# Nanobody variants against a Leptospira acetyltransferase

The target is an acetyltransferase (GNAT) domain protein from Leptospira.

Target sequence: MEEFVLIKAKIDFIKEVYDLSNSREVRENSLNPSEIPWDVHVEWYNSKIKAAPENLFLIITDVNGEFLGQVRFQAANSEEAVISISLSKTARGRSLASKILEAACKLYAAENLEKRTILAQISKDNIPSIKSFSRAAFIYDSDFELDKKQYILMKKVI

Starting nanobody, numbered sequentially along the chain: QVQLVESGGGPVEAGGSLRLSCAASGRTFSNYNYAWFRQAPGKEREFLSVLLASDGGTSIADSVKGRFTMSRDPAKITVYLQMNGLKPEDTAVYYCAAANGVPLGGYPKASDFDDWGQGTQVTVSS

Predicted complex (target, then binder):
């Protein structure tokens, strides 16, 4: 039996994505750590669900439809896209992240035939995330520093 | 490849206010980072504010926090810079810029942005 389901985002999960976006963990790691107002989120979400296939926005649920998180792709150029993933608290620690990443990348590749590489930008001290991406066949590429914080770039060929 | 047109600049007295507009044409509004920069004579472009594609939030440079605010109208595909308490040192050409919506992890730099408007002059007299 499948442990999760990937669905293209629609209005149904707007509240759950709002709550996840405003969680402490997400805000503290954002360029803007301030809470996102509801009206700002609504306009952003409605625009995001209309995005082209190269900017794929997926909701993750369990088999019963319970929200587990979201995964998004943002095209960087004709051949590369940046992936980001956020999981709800109930989804963490279940070894789901690597399986979700693999499934999401496979779906993205099938819908974006000209893309060759998926990029992940991960805080260097986020060891659990680095391991999850590694298990999903992302390979270390380089280190970089942004605003005195250390990051790694990992790549997956698709 | 977003076309950007700034407006709303002009002369203003110290202590006054202006609202700059940047009309965008192109792709879906939520897929771009939009920013305001300014360039005083003989200086490099200075970051002022950014609207983030990642979550729709904004970030404001410390040098203008409390005086400047950034906002948007997605229906018109327009971003705004509200400037209050203007000082002679705010005199500059103000630029709107856009980049595709990949996450920004740190302090925005001019090199992070691909598309630029022509600029609008703001002149603050004492």

All structures and binding outcomes here are computed rather than measured.

## 1. Asp55Asn

The nanobody's Asp55, in CDR2, forms a salt bridge with target Arg27 and rests against target Ile36. Which direction does predicted binding move with Asp55Asn?

Prediction: Sharply downward, with no reliable pose. Asparagine keeps the shape but drops the charge, suggesting that the salt bridge matters. The starting sequence remains the working design.

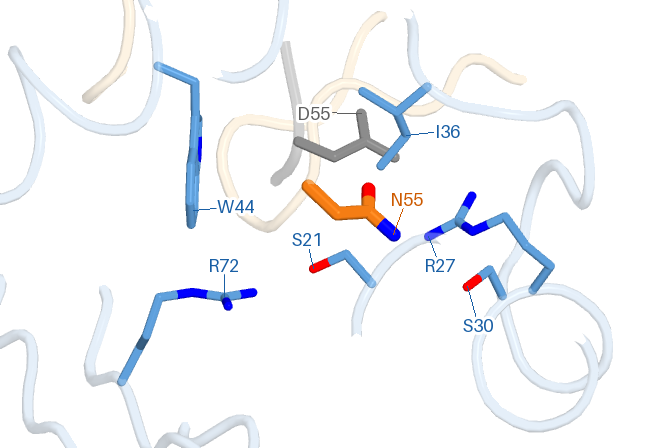
Asp55Asn near target Arg27 and Ile36, with the old side chain gray, the new one orange and target residues blue. The close-ups each come from a single predicted structure, whose polar contacts are dashed; the text follows the consensus of the predictions, so the two can differ.

## 2. Gly57Asp

Gly57, in CDR2, grazes target Asn32 and Ile36. Does Gly57Asp tend to improve or spoil modelled binding?

Prediction: It spoils it badly, and the nanobody cannot be placed with confidence. The loop may need glycine's flexibility or small size, so Gly57 stays.

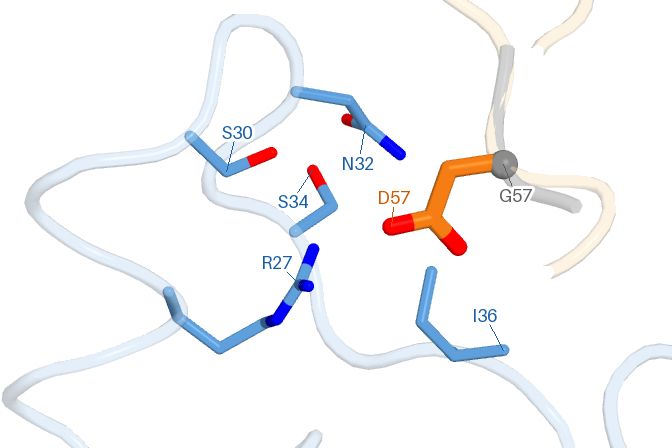
Gly57Asp overlaid on the earlier pose, near target Asn32 and Ile36.

## 3. Asp55Lys/Asn100Gln/Gly105Asp

Asp55 pairs with target Arg27. In CDR3, Asn100 hydrogen-bonds to the backbone of target Ala76, and Gly105 lies lightly against target Leu146 and Tyr151. Is this variant expected to be beneficial, detrimental or neutral?

Prediction: Strongly detrimental, with no dependable pose, and it is dropped. Lysine could repel Arg27, though the three mutations cannot be judged separately.

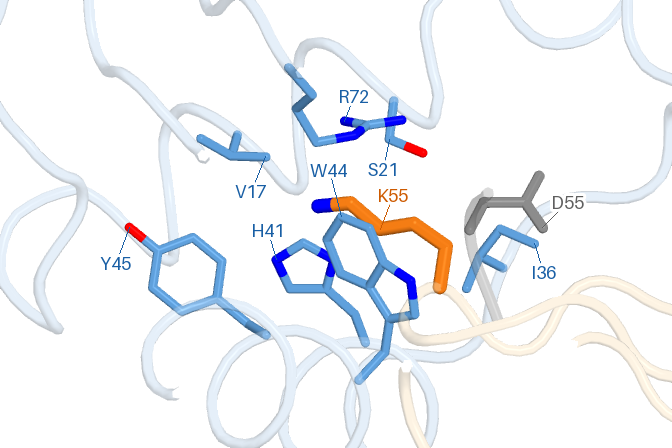
Asp55Lys overlaid on the earlier pose, near target Ser21, Ile36 and Trp44.

## 4. Gly101Pro

Gly101, in CDR3, makes only faint contact with target Gln74. Is predicted binding enhanced by Gly101Pro?

Prediction: No, greatly diminished, and no convincing pose emerges. Proline restricts the backbone and may force CDR3 out of shape. The working design keeps glycine.

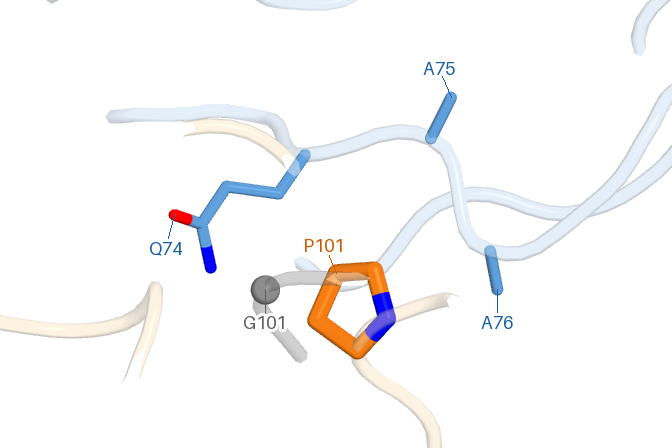
Gly101Pro beside target Gln74, Ala75 and Ala76.

## 5. Ser30Tyr/Asn31Ser/Leu104Met

In CDR1, Ser30 hydrogen-bonds to target Ser47 and has a backbone hydrogen bond with target Lys48, while Asn31 packs against target Asn55. Leu104, in CDR3, brushes target Leu31. Is this variant modelled as a stronger binder?

Prediction: Yes, stronger, and it becomes the working design. Tyr30 lies along a target helix, against Glu43, Trp44 and Ser47, and hydrogen-bonds to Glu43. Ser31 and Met104 touch the target only lightly, while the nanobody's Tyr107 gains a backbone hydrogen bond with target Asp147. The broad tyrosine contact is a plausible cause, but this variant does not isolate it.

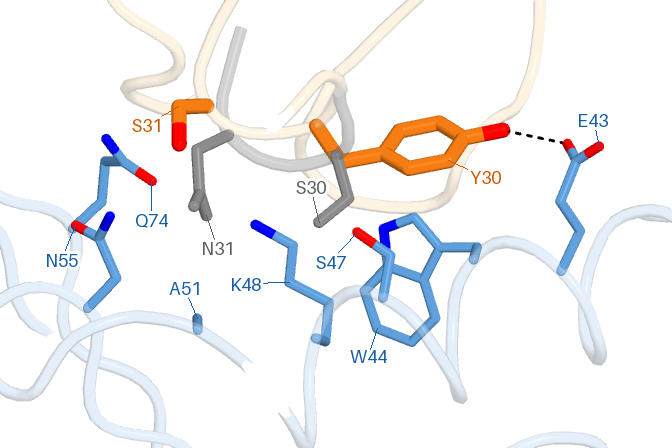
Ser30Tyr/Asn31Ser near target Glu43, Trp44, Ser47 and Asn55.

## 6. Tyr30Asp/Ser59Asn/Tyr107Arg

Tyr30 covers the target helix at Glu43, Ser59 in CDR2 skims target Leu31, and Tyr107 in CDR3 has its backbone bond with target Asp147. Is this variant a predicted gain, a loss or neutral?

Prediction: A large loss, with no trustworthy pose, so it is set aside. Aspartate removes the ring and brings negative charge near Glu43, although the other mutations may contribute.

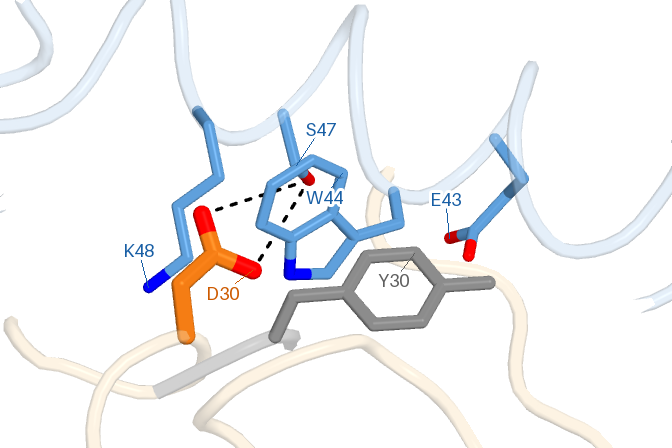
Tyr30Asp facing target Glu43, Trp44, Ser47 and Lys48.

## 7. Ser59Met

Ser59 only just reaches Leu31, on a target loop. Which way does computed binding move with Ser59Met?

Prediction: Upward, and Met59 joins the working design. It packs against Leu31, where a longer, nonpolar side chain probably suits the leucine better than a small hydroxyl. Elsewhere, Tyr30's backbone hydrogen bond switches from target Lys48 to Gln74.

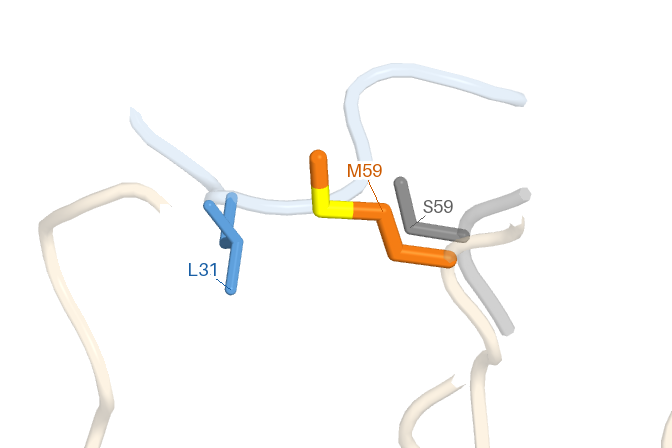
Ser59Met beside target Leu31.

## 8. Tyr30His

Tyr30 hydrogen-bonds to target Glu43, packs against Glu43, Trp44 and Ser47, and has a backbone bond with Gln74. Is Tyr30His expected to improve or spoil binding?

Prediction: It tends to spoil it, so tyrosine stays. Histidine keeps the same side-chain partners, while the backbone bond returns to target Lys48. The contacts explain little, though the smaller ring may cover the helix less well.

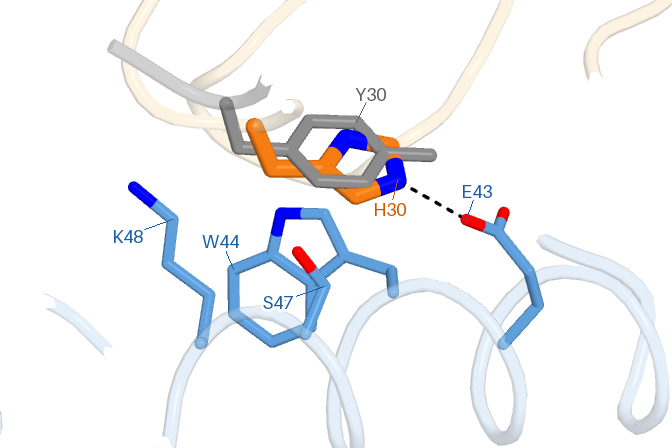
Tyr30His beside target Glu43, Trp44, Ser47 and Lys48.

## 9. Gly56Val/Thr58Ile/Gly101His

In CDR2, Gly56 grazes target Val40 and Trp44, and Thr58 has a backbone hydrogen bond with target Asn32. Gly101 brushes target Gln74. Which predicted label fits: beneficial, detrimental or neutral?

Prediction: Highly detrimental, with no credible pose, and none of the mutations is kept. Replacing two glycines could crowd the interface or strain the loops, but no single cause can be identified.

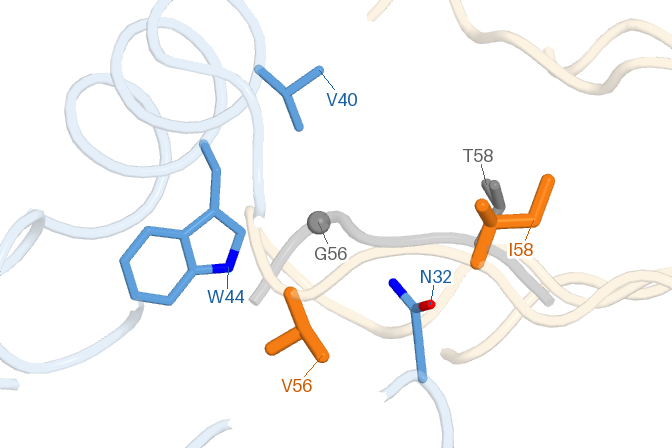
Gly56Val/Thr58Ile overlaid on the earlier pose, near target Asn32, Val40 and Trp44.

## 10. Gly106Phe

Gly106, in CDR3, lightly touches target Leu31, Leu146 and Asp147. Does Gly106Phe enhance modelled binding?

Prediction: No, it is much diminished, and glycine stays. Phenylalanine packs against Asp147. A bulky nonpolar ring is probably a poor neighbor for that carboxylate, and the loop may also depend on glycine's flexibility.

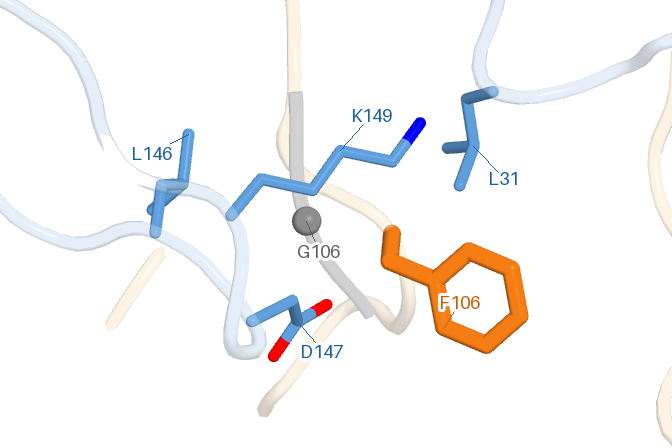
Gly106Phe near target Leu31, Leu146 and Asp147.

## 11. Asp55Asn

In the current working design, Asp55 still pairs with target Arg27 and rests against Ile36. Is the Asp55Asn variant predicted to bind more strongly in this setting?

Prediction: No, far more weakly, so aspartate is retained. The new asparagine hydrogen-bonds to target Asn32, but the salt bridge is gone. The nanobody also loses Leu52's packing against target Leu31 and Tyr107's bond with target Asp147. A neutral hydrogen bond apparently cannot replace the charge pair.

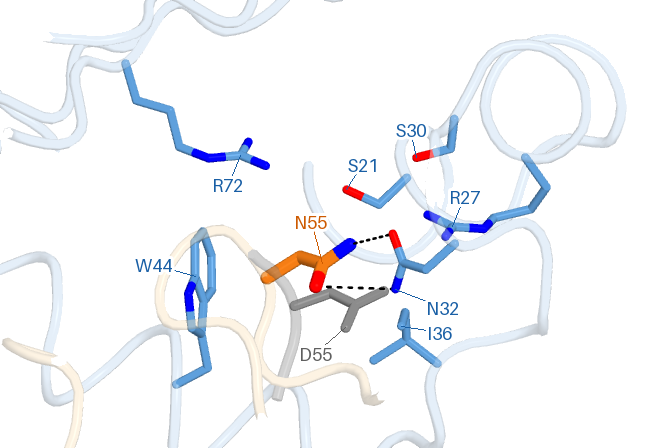
Asp55Asn near target Arg27, Asn32 and Ile36.

## 12. Ser31Asn

The nanobody's Ser31 now hydrogen-bonds to target Asn55. Is restoring the original residue with Ser31Asn a computed gain, a loss or neutral?

Prediction: A loss, so serine stays. Asparagine keeps that bond and adds a backbone bond with target Gln74. However, Tyr30's backbone bond shifts from Gln74 to Lys48, and Tyr107 loses its bond with target Asp147. The smaller serine may let the loops seat better.

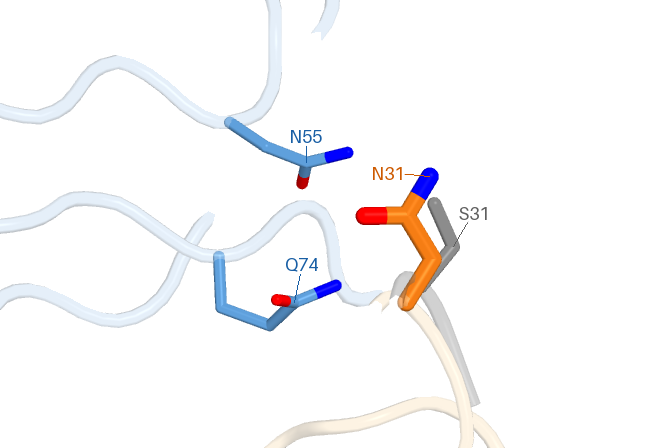
Ser31Asn beside target Asn55 and Gln74.

## 13. Tyr30Ser

Tyr30 spans target Glu43, Trp44 and Ser47. In which direction does predicted binding move with Tyr30Ser?

Prediction: Steeply downward, and tyrosine is kept. Serine contacts target Ser47 and Lys48 but no longer engages Glu43 or Trp44, and the nanobody's Asp55 loses its packing against target Ile36. This single reversal supports a real role for the large ring in variant 5.

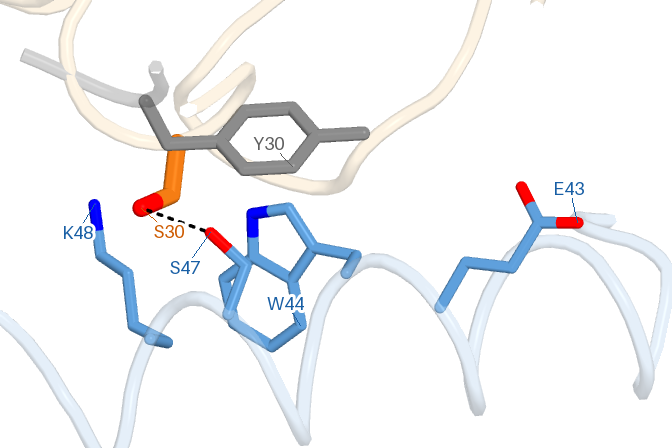
Tyr30Ser facing target Glu43, Trp44, Ser47 and Lys48.

## 14. Gly105Leu

Gly105 makes slight contact with target Leu146, Asp147 and Tyr151. Does Gly105Leu tend to improve or spoil computed binding?

Prediction: It tends to improve it, and Leu105 enters the working design. Leucine packs against Gln121, Phe144, Leu146 and Tyr151 on the target's strands. It likely fills a largely hydrophobic patch that glycine leaves uncovered.

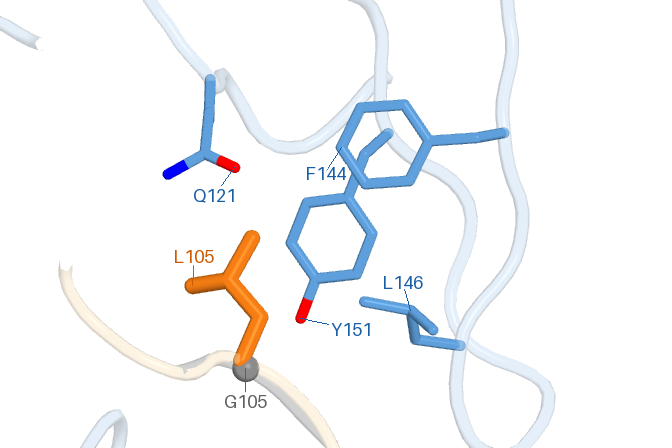
Gly105Leu among target Gln121, Phe144, Leu146 and Tyr151.

## 15. Asn100Phe/Val102Leu/Tyr107Ile

In CDR3, Asn100 touches target Ala76 and hydrogen-bonds to its backbone, Val102 packs against target Ala76 and Val82, and Tyr107 has a backbone bond with target Asp147. Is the modelled effect beneficial, detrimental or neutral?

Prediction: Severely detrimental, and the variant is dropped. Phe100 packs against target Ala75 but loses the hydrogen bond. Leu102 keeps valine's partners, Ile107 keeps its backbone bond and adds packing against Asp147, and the nanobody's Pro103 gains contact with Val82. Tyr30 loses its bond with target Gln74. The added packing may not repay the lost hydrogen bonds, but no mutation is isolated.

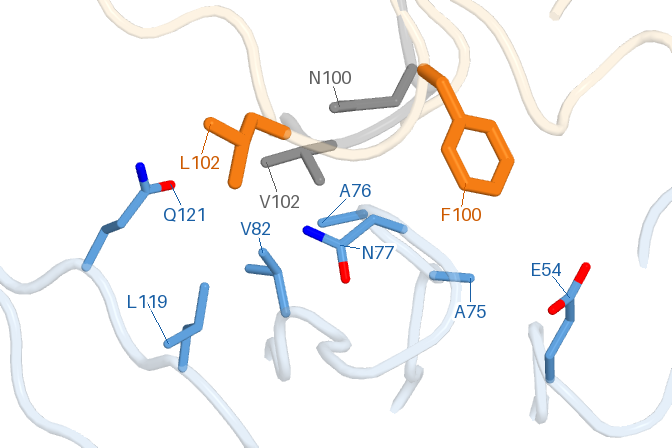
Asn100Phe/Val102Leu near target Ala75, Ala76 and Val82.

## 16. Leu52Pro/Gly101Arg/Gly106Pro

Leu52, in CDR2, packs against target Leu31. Gly101 skims target Gln74 and Ala75, and Gly106 skims target Leu31, Leu146 and Asp147. Is binding expected to be enhanced in this variant?

Prediction: No, heavily diminished, with no reliable pose. Two prolines and a bulky arginine could distort both loops, though their separate effects are unknown. The working design is unchanged.

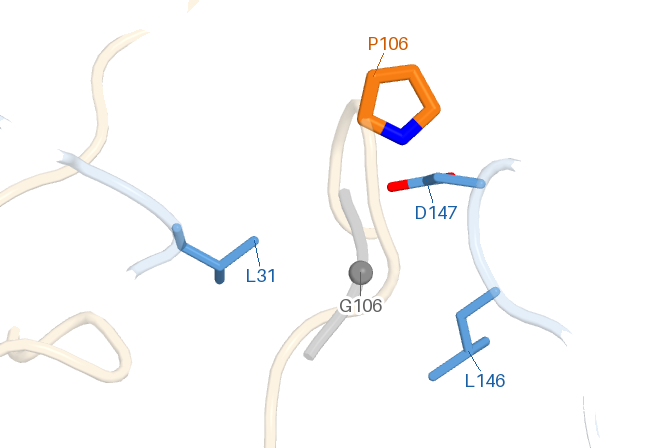
Gly106Pro overlaid on the earlier pose, near target Leu31, Leu146 and Asp147.

## 17. Tyr30His/Val102Ile/Gly106Ser

Tyr30 hydrogen-bonds to target Glu43 and covers its helix, Val102 rests against target Ala76 and Val82, and Gly106 grazes target Leu31, Leu146 and Asp147. Is this variant a stronger predicted binder?

Prediction: No, a weaker one, and it is not kept. His30 stays against the helix but hydrogen-bonds to Ser47 instead of Glu43. Ile102 additionally reaches target Gln74, Ser106 packs against Leu146 and Asp147, and Leu52 loses its packing against Leu31. Histidine alone lowers predicted binding in variant 8, so it may account for this decline too.

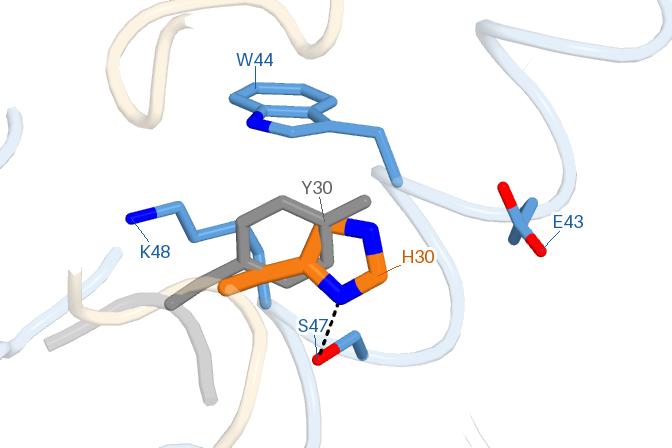
Tyr30His beside target Glu43, Trp44, Ser47 and Lys48.

## What the target favors

The best design is variant 14, carrying Ser30Tyr/Asn31Ser/Ser59Met/Leu104Met/Gly105Leu. Its interface is modelled with confidence, and it is predicted to bind far better than the starting nanobody.

Final sequence: QVQLVESGGGPVEAGGSLRLSCAASGRTFYSYNYAWFRQAPGKEREFLSVLLASDGGTMIADSVKGRFTMSRDPAKITVYLQMNGLKPEDTAVYYCAAANGVPMLGYPKASDFDDWGQGTQVTVSS

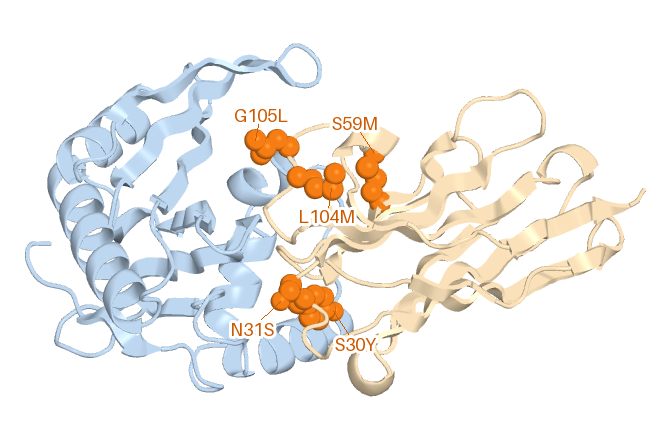
The final complex, with the target pale blue, the nanobody pale orange and side chains that differ from the start as orange spheres.

The predictions favor a negative charge at nanobody position 55, opposite target Arg27. In CDR1, they favor tyrosine at 30, covering target Glu43, Trp44 and Ser47, and a small polar serine at 31, facing target Asn55. They also favor nonpolar side chains at two sites: Met59 against target Leu31, and Leu105 against the patch around target Phe144 and Tyr151. Met104's own contribution is unknown.

Other nanobody contacts support the model without being tested singly. Leu52 and Pro108 pack against target Leu31, Asn100 and Val102 engage target Ala76, and the framework's Arg72 forms a salt bridge with target Glu43.

The predictions argue against neutralizing Asp55, shrinking Tyr30, or introducing aspartate at 57, proline at 101 or phenylalanine at 106. Glycine remains the safest choice at those three positions. A light contact does not by itself mean there is room to grow: added bulk is favored where it meets a matching surface on the target.